Scientist: The target is the Arm DNA-binding domain-containing protein from Allomuricauda, possibly just one domain of it: MQKNNRLTINFFTRKHKVQSENLIVYCRITIDGERTDFSINREIKANLWDNNRKRGKGFSSYVISLNKYLDQIYTGLHEAHRLMMAEEKVITPLSIKARFFGEDEGGKTLKQLIAYRNNLCKGIGAEGT

The starting binder is a nanobody, numbered sequentially rather than by an antibody scheme: QVQLQESGGGLVQPGGSLRLSCAASGSISNIYAVGWYRQAPGKQREPVAISVYIGVTQYAEPVKGRFTISRDNAQNKVYLQMNSLKPEDTAVYYCWLRLYSSIGRSWGQGTQVTVSS

Where does it sit?

Colleague: Against target helices bearing Tyr69, Gln72, Ile73 and Arg99 to Phe101, beside Ser39 on a strand and Asn41 in a loop. An acidic loop, Gly102 to Gly106, continues the site. All structures and binding effects here are computed predictions, not experimental findings.

Scientist: How does G55P + R98G + I103V fare? Binder Gly55, in CDR2, grazes target Tyr69. In CDR3, Ile103 grazes target Gly106, while Arg98 lies against target Gly102, near the like-charged Arg99, and forms a salt bridge with Asp104.

Colleague: Predicted affinity is far lower, and the candidate has no reliable placement. Losing the salt bridge may matter, but these substitutions cannot be separated.

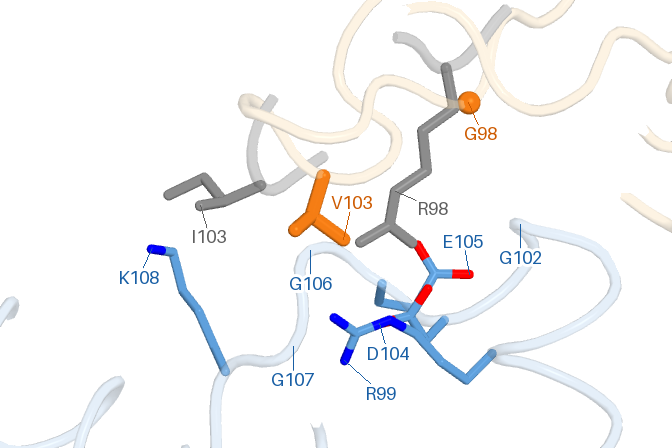
I103V and R98G overlaid on the parent pose near target Arg99, Asp104 and Gly106, with old side chains gray, new ones orange and target residues blue. Only one of the repeated predictions is pictured each time, with dashes for its possible hydrogen bonds; some don't hold up in repeat predictions, and the text doesn't count them.

Scientist: What about Y32T? This CDR1 tyrosine hydrogen-bonds to the backbone of target Phe100 and rests against Phe100 and Gly102.

Colleague: It is predicted to be very harmful, leaving the binding mode uncertain. Threonine keeps a hydroxyl but probably lacks the reach and flat surface of the ring.

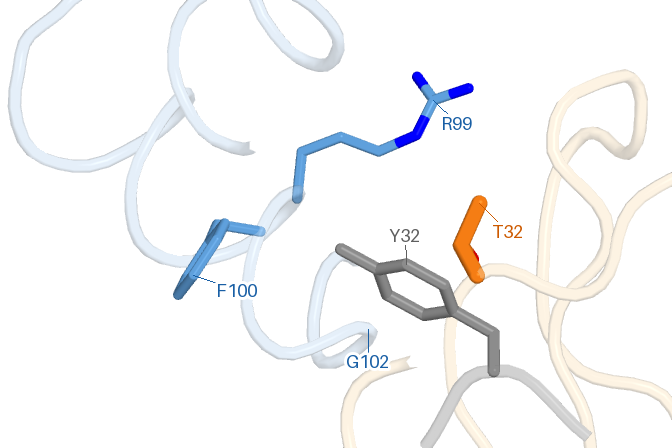
Y32T beside target Arg99, Phe100 and Gly102.

Scientist: And I54P + G55P in CDR2? Ile54 leans on target Gln72 and Ile73, and Gly55 skims Tyr69.

Colleague: That candidate is far inferior by the score, with no dependable complex. Consecutive prolines restrict the backbone and remove its amide hydrogens, which may distort the turn.

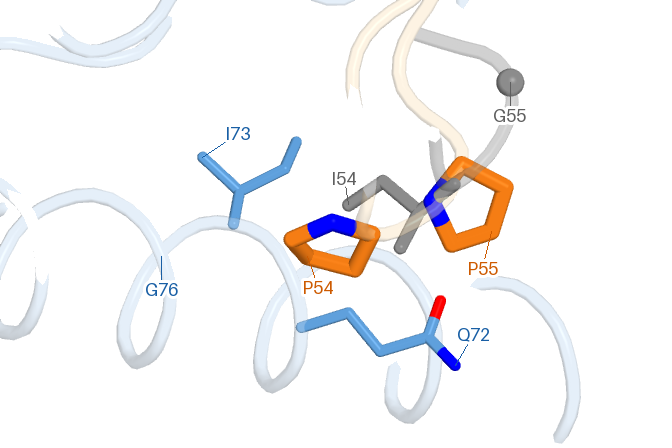
I54P and G55P near target Gln72, Ile73 and Gly76.

Scientist: Trp96, at the base of CDR3, lies against target Glu103. What does W96N do?

Colleague: It is expected to reduce affinity sharply, and no clear pose emerges. The large ring may supply contact surface or brace CDR3, which a small amide would do poorly.

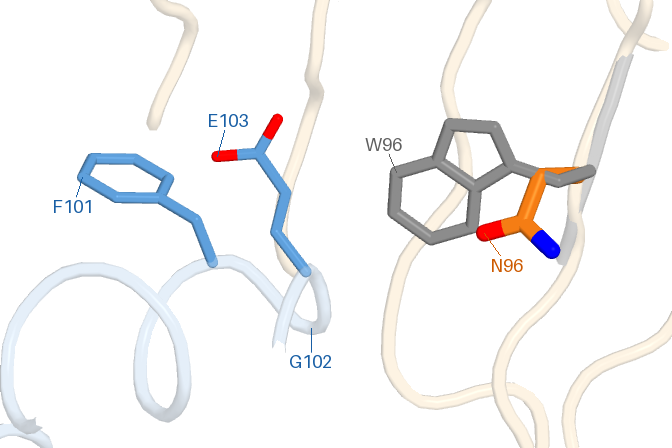
W96N overlaid on the parent pose near target Phe101, Gly102 and Glu103.

Scientist: Consider Y32H + A33T + R105N. Tyr32 holds target Phe100 and Gly102, and its neighbor Ala33 brushes Phe101 and Gly102. CDR3's Arg105 touches target Glu103 and pairs with Glu105.

Colleague: Predicted affinity is much lower, without a trustworthy pose. A smaller ring, crowding at position 33 and a lost charge pair could each contribute.

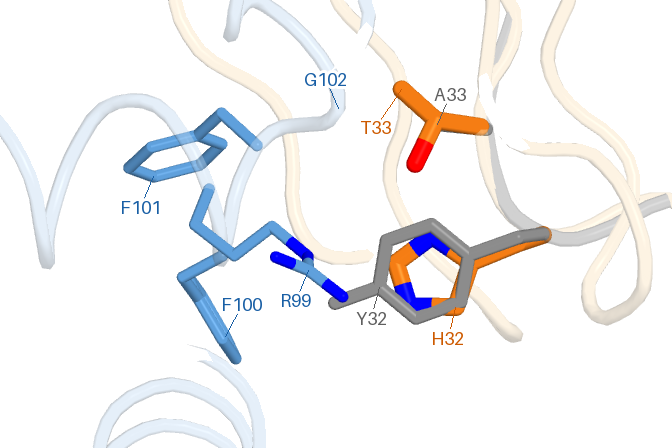
Y32H and A33T overlaid on the parent pose beside target Phe100, Phe101 and Gly102.

Scientist: How about Y32N + I54L + T57R? Tyr32 meets target Phe100 and Gly102, Ile54 meets Gln72 and Ile73, and the backbone of CDR2's Thr57 hydrogen-bonds to target Asn41.

Colleague: The combination is predicted to be very harmful, and its placement is unresolved. Removing the ring at 32 is a plausible cause, given Y32T, but the others are not isolated.

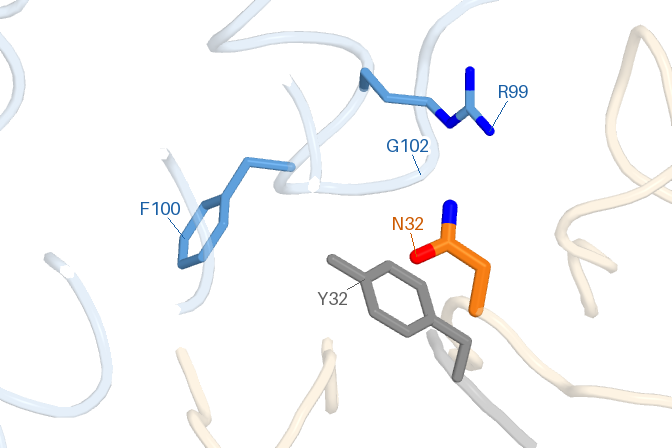
Y32N near target Arg99, Phe100 and Gly102.

Scientist: W96K puts a positive charge where the tryptophan touches target Glu103. What happens?

Colleague: It is far inferior by the score and yields no convincing complex. As with asparagine, the ring's bulk and shape seem to be missed, and an opposite charge does not compensate.

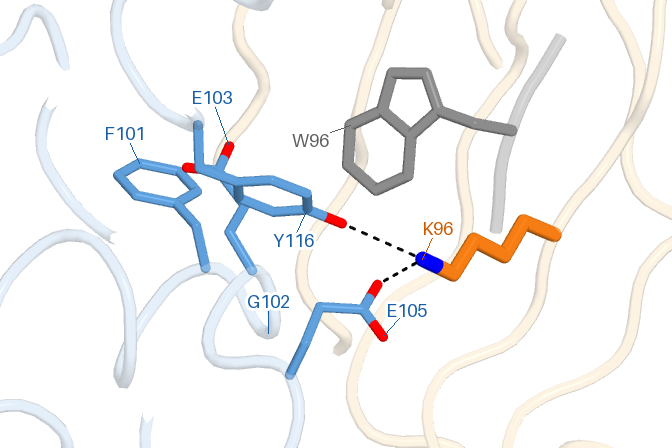
W96K near target Gly102, Glu103 and Glu105.

Scientist: And A33V, at the alanine that lightly contacts target Phe101 and Gly102?

Colleague: Expect a large drop in affinity, with no settled pose. That faint contact doesn't explain it, though a branched side chain might crowd the target or the binder's own loops.

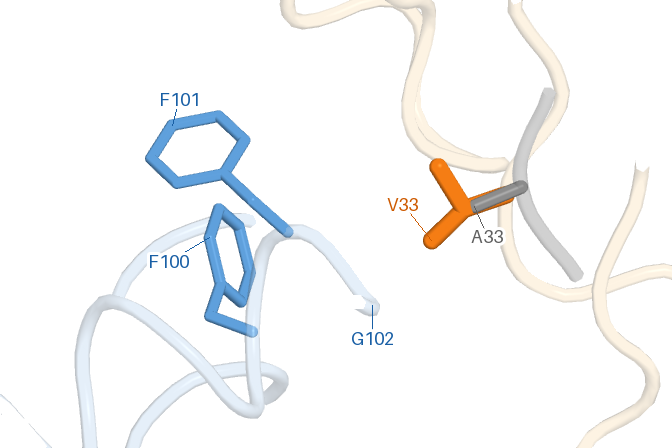
A33V beside target Phe100, Phe101 and Gly102.

Scientist: What about R98T alone? The arginine touches target Gly102 and pairs with Asp104, but sits close to Arg99.

Colleague: Predicted affinity is far lower, and the binder has no reliable orientation. Arginine's reach and polar bonding to the acidic loop apparently outweigh any repulsion from target Arg99.

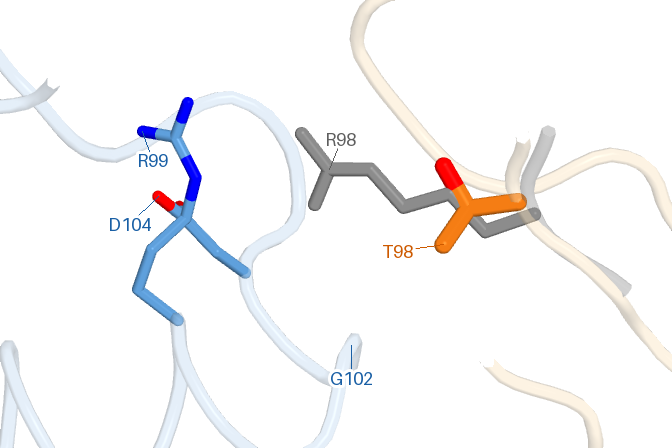
R98T near target Arg99, Gly102 and Asp104.

Scientist: And Y32H alone, replacing the tyrosine that bonds to target Phe100 and covers it and Gly102?

Colleague: It is inferior by the score, though less severely than Y32T. Histidine hydrogen-bonds to the backbones of target Arg99 and Phe100 but loses the packing, so ring coverage seems to matter alongside bonding. The earlier combination fared much worse, suggesting that A33T or R105N added a cost.

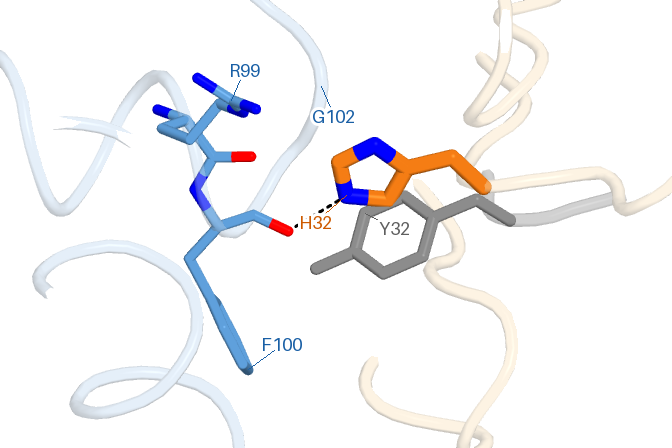
Y32H beside target Arg99, Phe100 and Gly102.

Scientist: Take I54L + W96L. Ile54 contacts target Gln72 and Ile73, and Trp96 contacts Glu103.

Colleague: The pair is expected to reduce affinity greatly, and no firm pose results. Trp96 is the likelier cause, since its other replacements behave similarly, but this candidate cannot prove that.

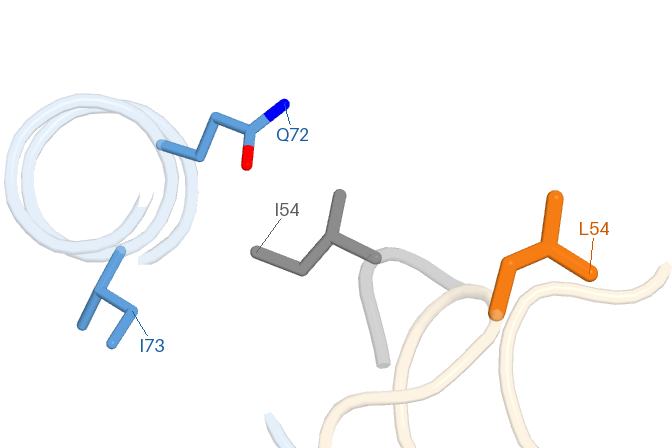
I54L overlaid on the parent pose near target Gln72 and Ile73.

Scientist: What of Y32L + V56T? Tyr32 engages target Phe100 and Gly102, while CDR2's Val56 nestles among target Tyr69, Ile73, Phe100 and Phe101.

Colleague: It is predicted to be very harmful, with the docking left uncertain. Leucine cannot make tyrosine's side-chain hydrogen bond, and threonine brings a hydroxyl into a greasy pocket. Either could be responsible.

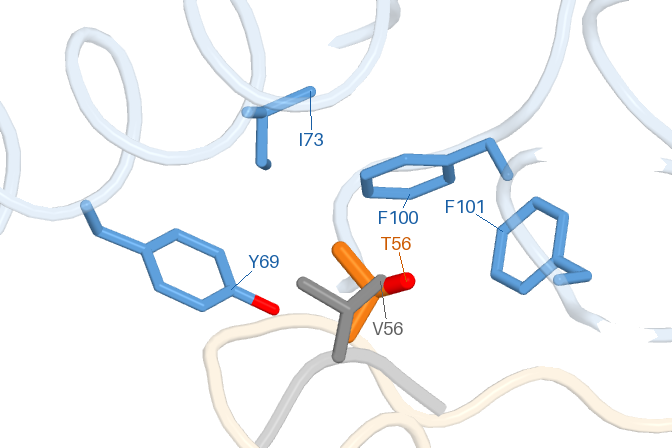
V56T overlaid on the parent pose among target Tyr69, Ile73, Phe100 and Phe101.

Scientist: How does V56L do in that pocket of target Tyr69, Ile73, Phe100 and Phe101?

Colleague: It is expected to enhance affinity and becomes the parent sequence. Leucine keeps those aromatic contacts, gives up Ile73 and reaches target Phe38 and Ile40. Binder Ile54 also gains contact with Tyr69. The longer hydrophobic side chain probably fills the pocket better.

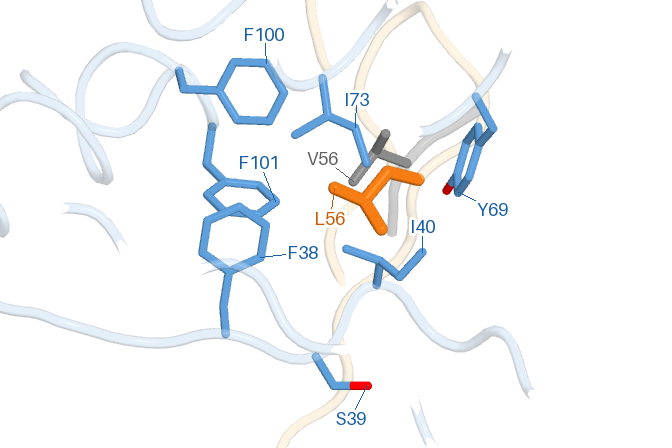
V56L among target Phe38, Ile40, Tyr69, Phe100 and Phe101.

Scientist: On that parent, what about V52I + G104P? CDR2's Val52 now rests on target Phe101, and CDR3's Gly104 just brushes target Glu105.

Colleague: Predicted affinity is higher, so both substitutions join the parent sequence. Ile52 touches target Phe100 and Phe101, while Pro104 makes no consistent contact. Binder Ser101 gains hydrogen bonds to target Arg99, binder Arg98 is no longer close to that positive charge, and Trp96 leaves target Glu103. Added packing or a proline-shaped CDR3 could explain the gain.

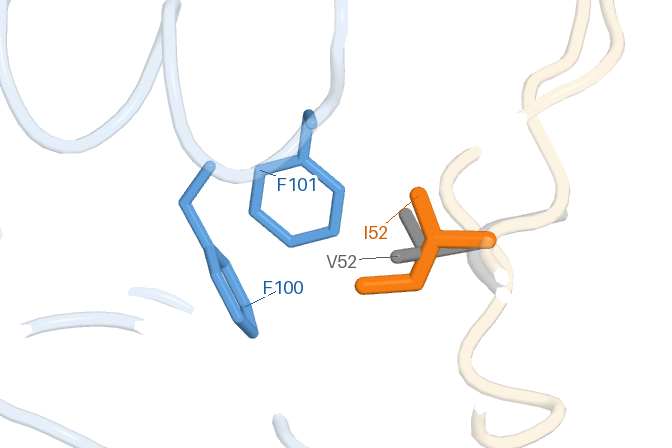
V52I beside target Phe100 and Phe101.

Scientist: And L56R + Q58R + R98L? Leu56 fills the hydrophobic pocket, and CDR2's Gln58 touches target Phe101 and bonds to the Ser39 backbone. Arg98 now lies along target Gly102, bonding to its backbone.

Colleague: This candidate is far inferior by the score, with no credible pose. It plausibly buries a charge among aromatic rings, adds another near target Lys97 and removes a hydrogen-bond donor from the acidic loop. Their shares are unknown.

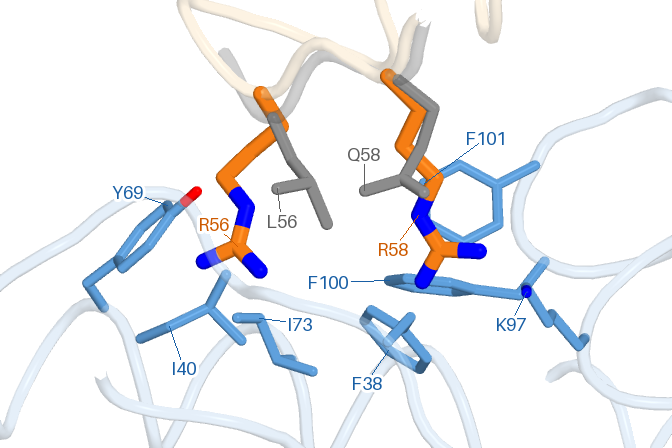
L56R and Q58R overlaid on the parent pose near target Phe38, Tyr69, Lys97 and Phe101.

Scientist: What about R98Y + R105K? Arg98 grips target Gly102, while Arg105 touches target Glu103 and forms a salt bridge with Glu105.

Colleague: Predicted affinity is much lower, and the complex is poorly defined. Lysine preserves the charge at 105, but neither replacement has arginine's broad bonding tip. Position 98 is suspect, given R98T.

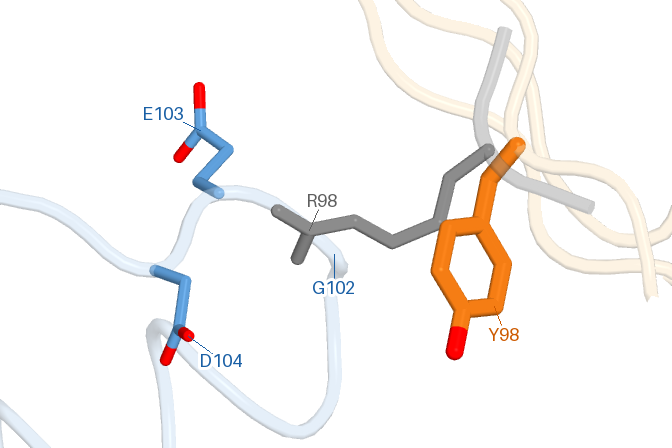
R98Y overlaid on the parent pose near target Gly102, Glu103 and Asp104.

Scientist: How does I52N + I54L + G55S fare? Ile52 contacts target Phe100 and Phe101, Ile54 contacts Tyr69, Gln72 and Ile73, and Gly55 grazes Tyr69.

Colleague: It is predicted to be helpful and becomes the parent sequence. Asn52 hydrogen-bonds to the backbone of target Phe100 and still touches Phe101. Leu54 bonds through its backbone to target Tyr69 and contacts Gln72, Ile73 and Phe100, while Ser55 only skims Tyr69. Elsewhere, binder Tyr32 bonds to the target Arg99 backbone, Tyr53 meets Phe100, and Gln58 bonds to Lys97. CDR2 seems better seated, though no single substitution can take credit. Leucine at 54 is acceptable here, pointing suspicion toward its partners in the earlier combinations.

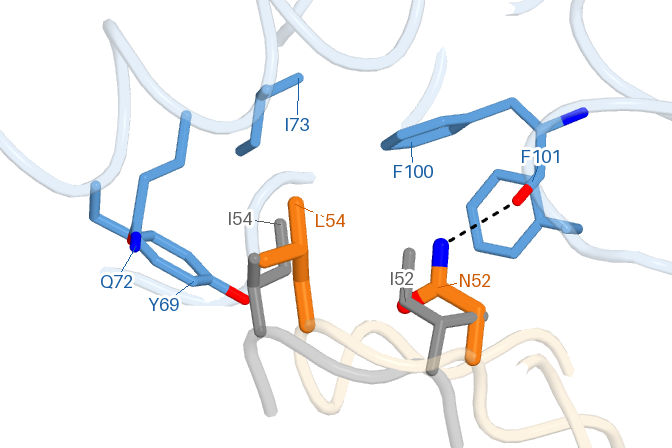
I54L and I52N near target Tyr69, Gln72, Ile73, Phe100 and Phe101.

Scientist: And L54F + S102K? Leu54 has those contacts with target Tyr69, Gln72, Ile73 and Phe100, while CDR3's Ser102 lightly touches target Glu87 and Arg99.

Colleague: It is expected to reduce affinity, so the parent sequence stays. Phe54 trades target Ile73 for Gly76, Lys102 meets target Leu83, and binder Arg105 pairs with target Asp104. However, binder Tyr32 loses its bond to target Arg99, Tyr53 leaves Phe100, and Thr57 loses its bond to Asn41. The larger ring may displace CDR2, though the lysine could contribute.

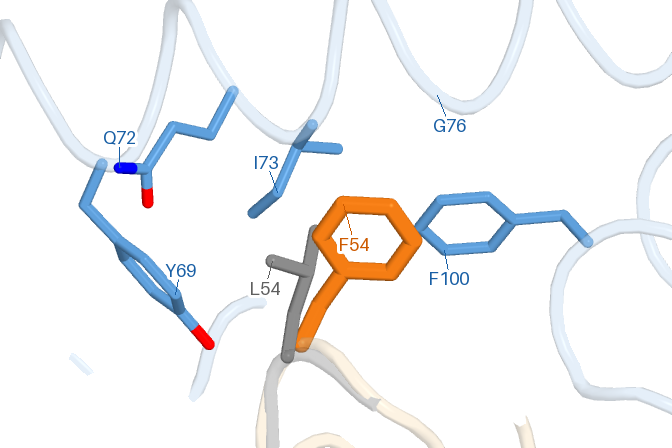
L54F near target Tyr69, Gln72, Ile73, Gly76 and Phe100.

Scientist: Which design comes out best overall?

Colleague: The one carrying V52N + I54L + G55S + V56L + G104P, which is far superior to the start by the score and has a confidently predicted interface: QVQLQESGGGLVQPGGSLRLSCAASGSISNIYAVGWYRQAPGKQREPVAISNYLSLTQYAEPVKGRFTISRDNAQNKVYLQMNSLKPEDTAVYYCWLRLYSSIPRSWGQGTQVTVSS

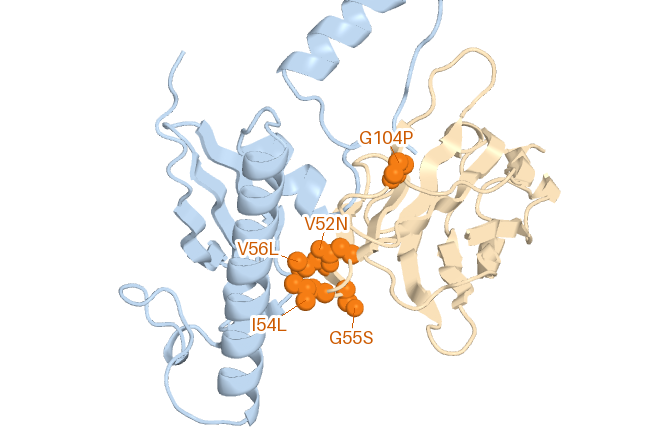
The final complex, with the target pale blue, the binder pale orange and side chains that differ from the start as orange spheres.

Scientist: What does this target want from a binder?

Colleague: The predictions favor a close fit around target Phe100 and Phe101. Leucine at binder position 56 fills the pocket they form with Phe38, Ile40 and Tyr69. Tyr32 supplies both a broad ring and hydrogen bonds to the target backbone. Asn52 and Leu54 add bonding and packing, although their support comes from a combined change. Around the rim, binder Thr57, Gln58 and Ser101 bond to target Asn41, Lys97 and Arg99, respectively.

Along the target's acidic loop, the predictions favor bulky Trp96 and the long, hydrogen-bonding Arg98 and Arg105, with firmer evidence for 96 and 98. They disfavor shrinking Tyr32, replacing Trp96 or Arg98, and enlarging Ala33. Judging only from combinations, also avoid polar or charged residues at 56, phenylalanine at 54 and prolines in the CDR2 turn.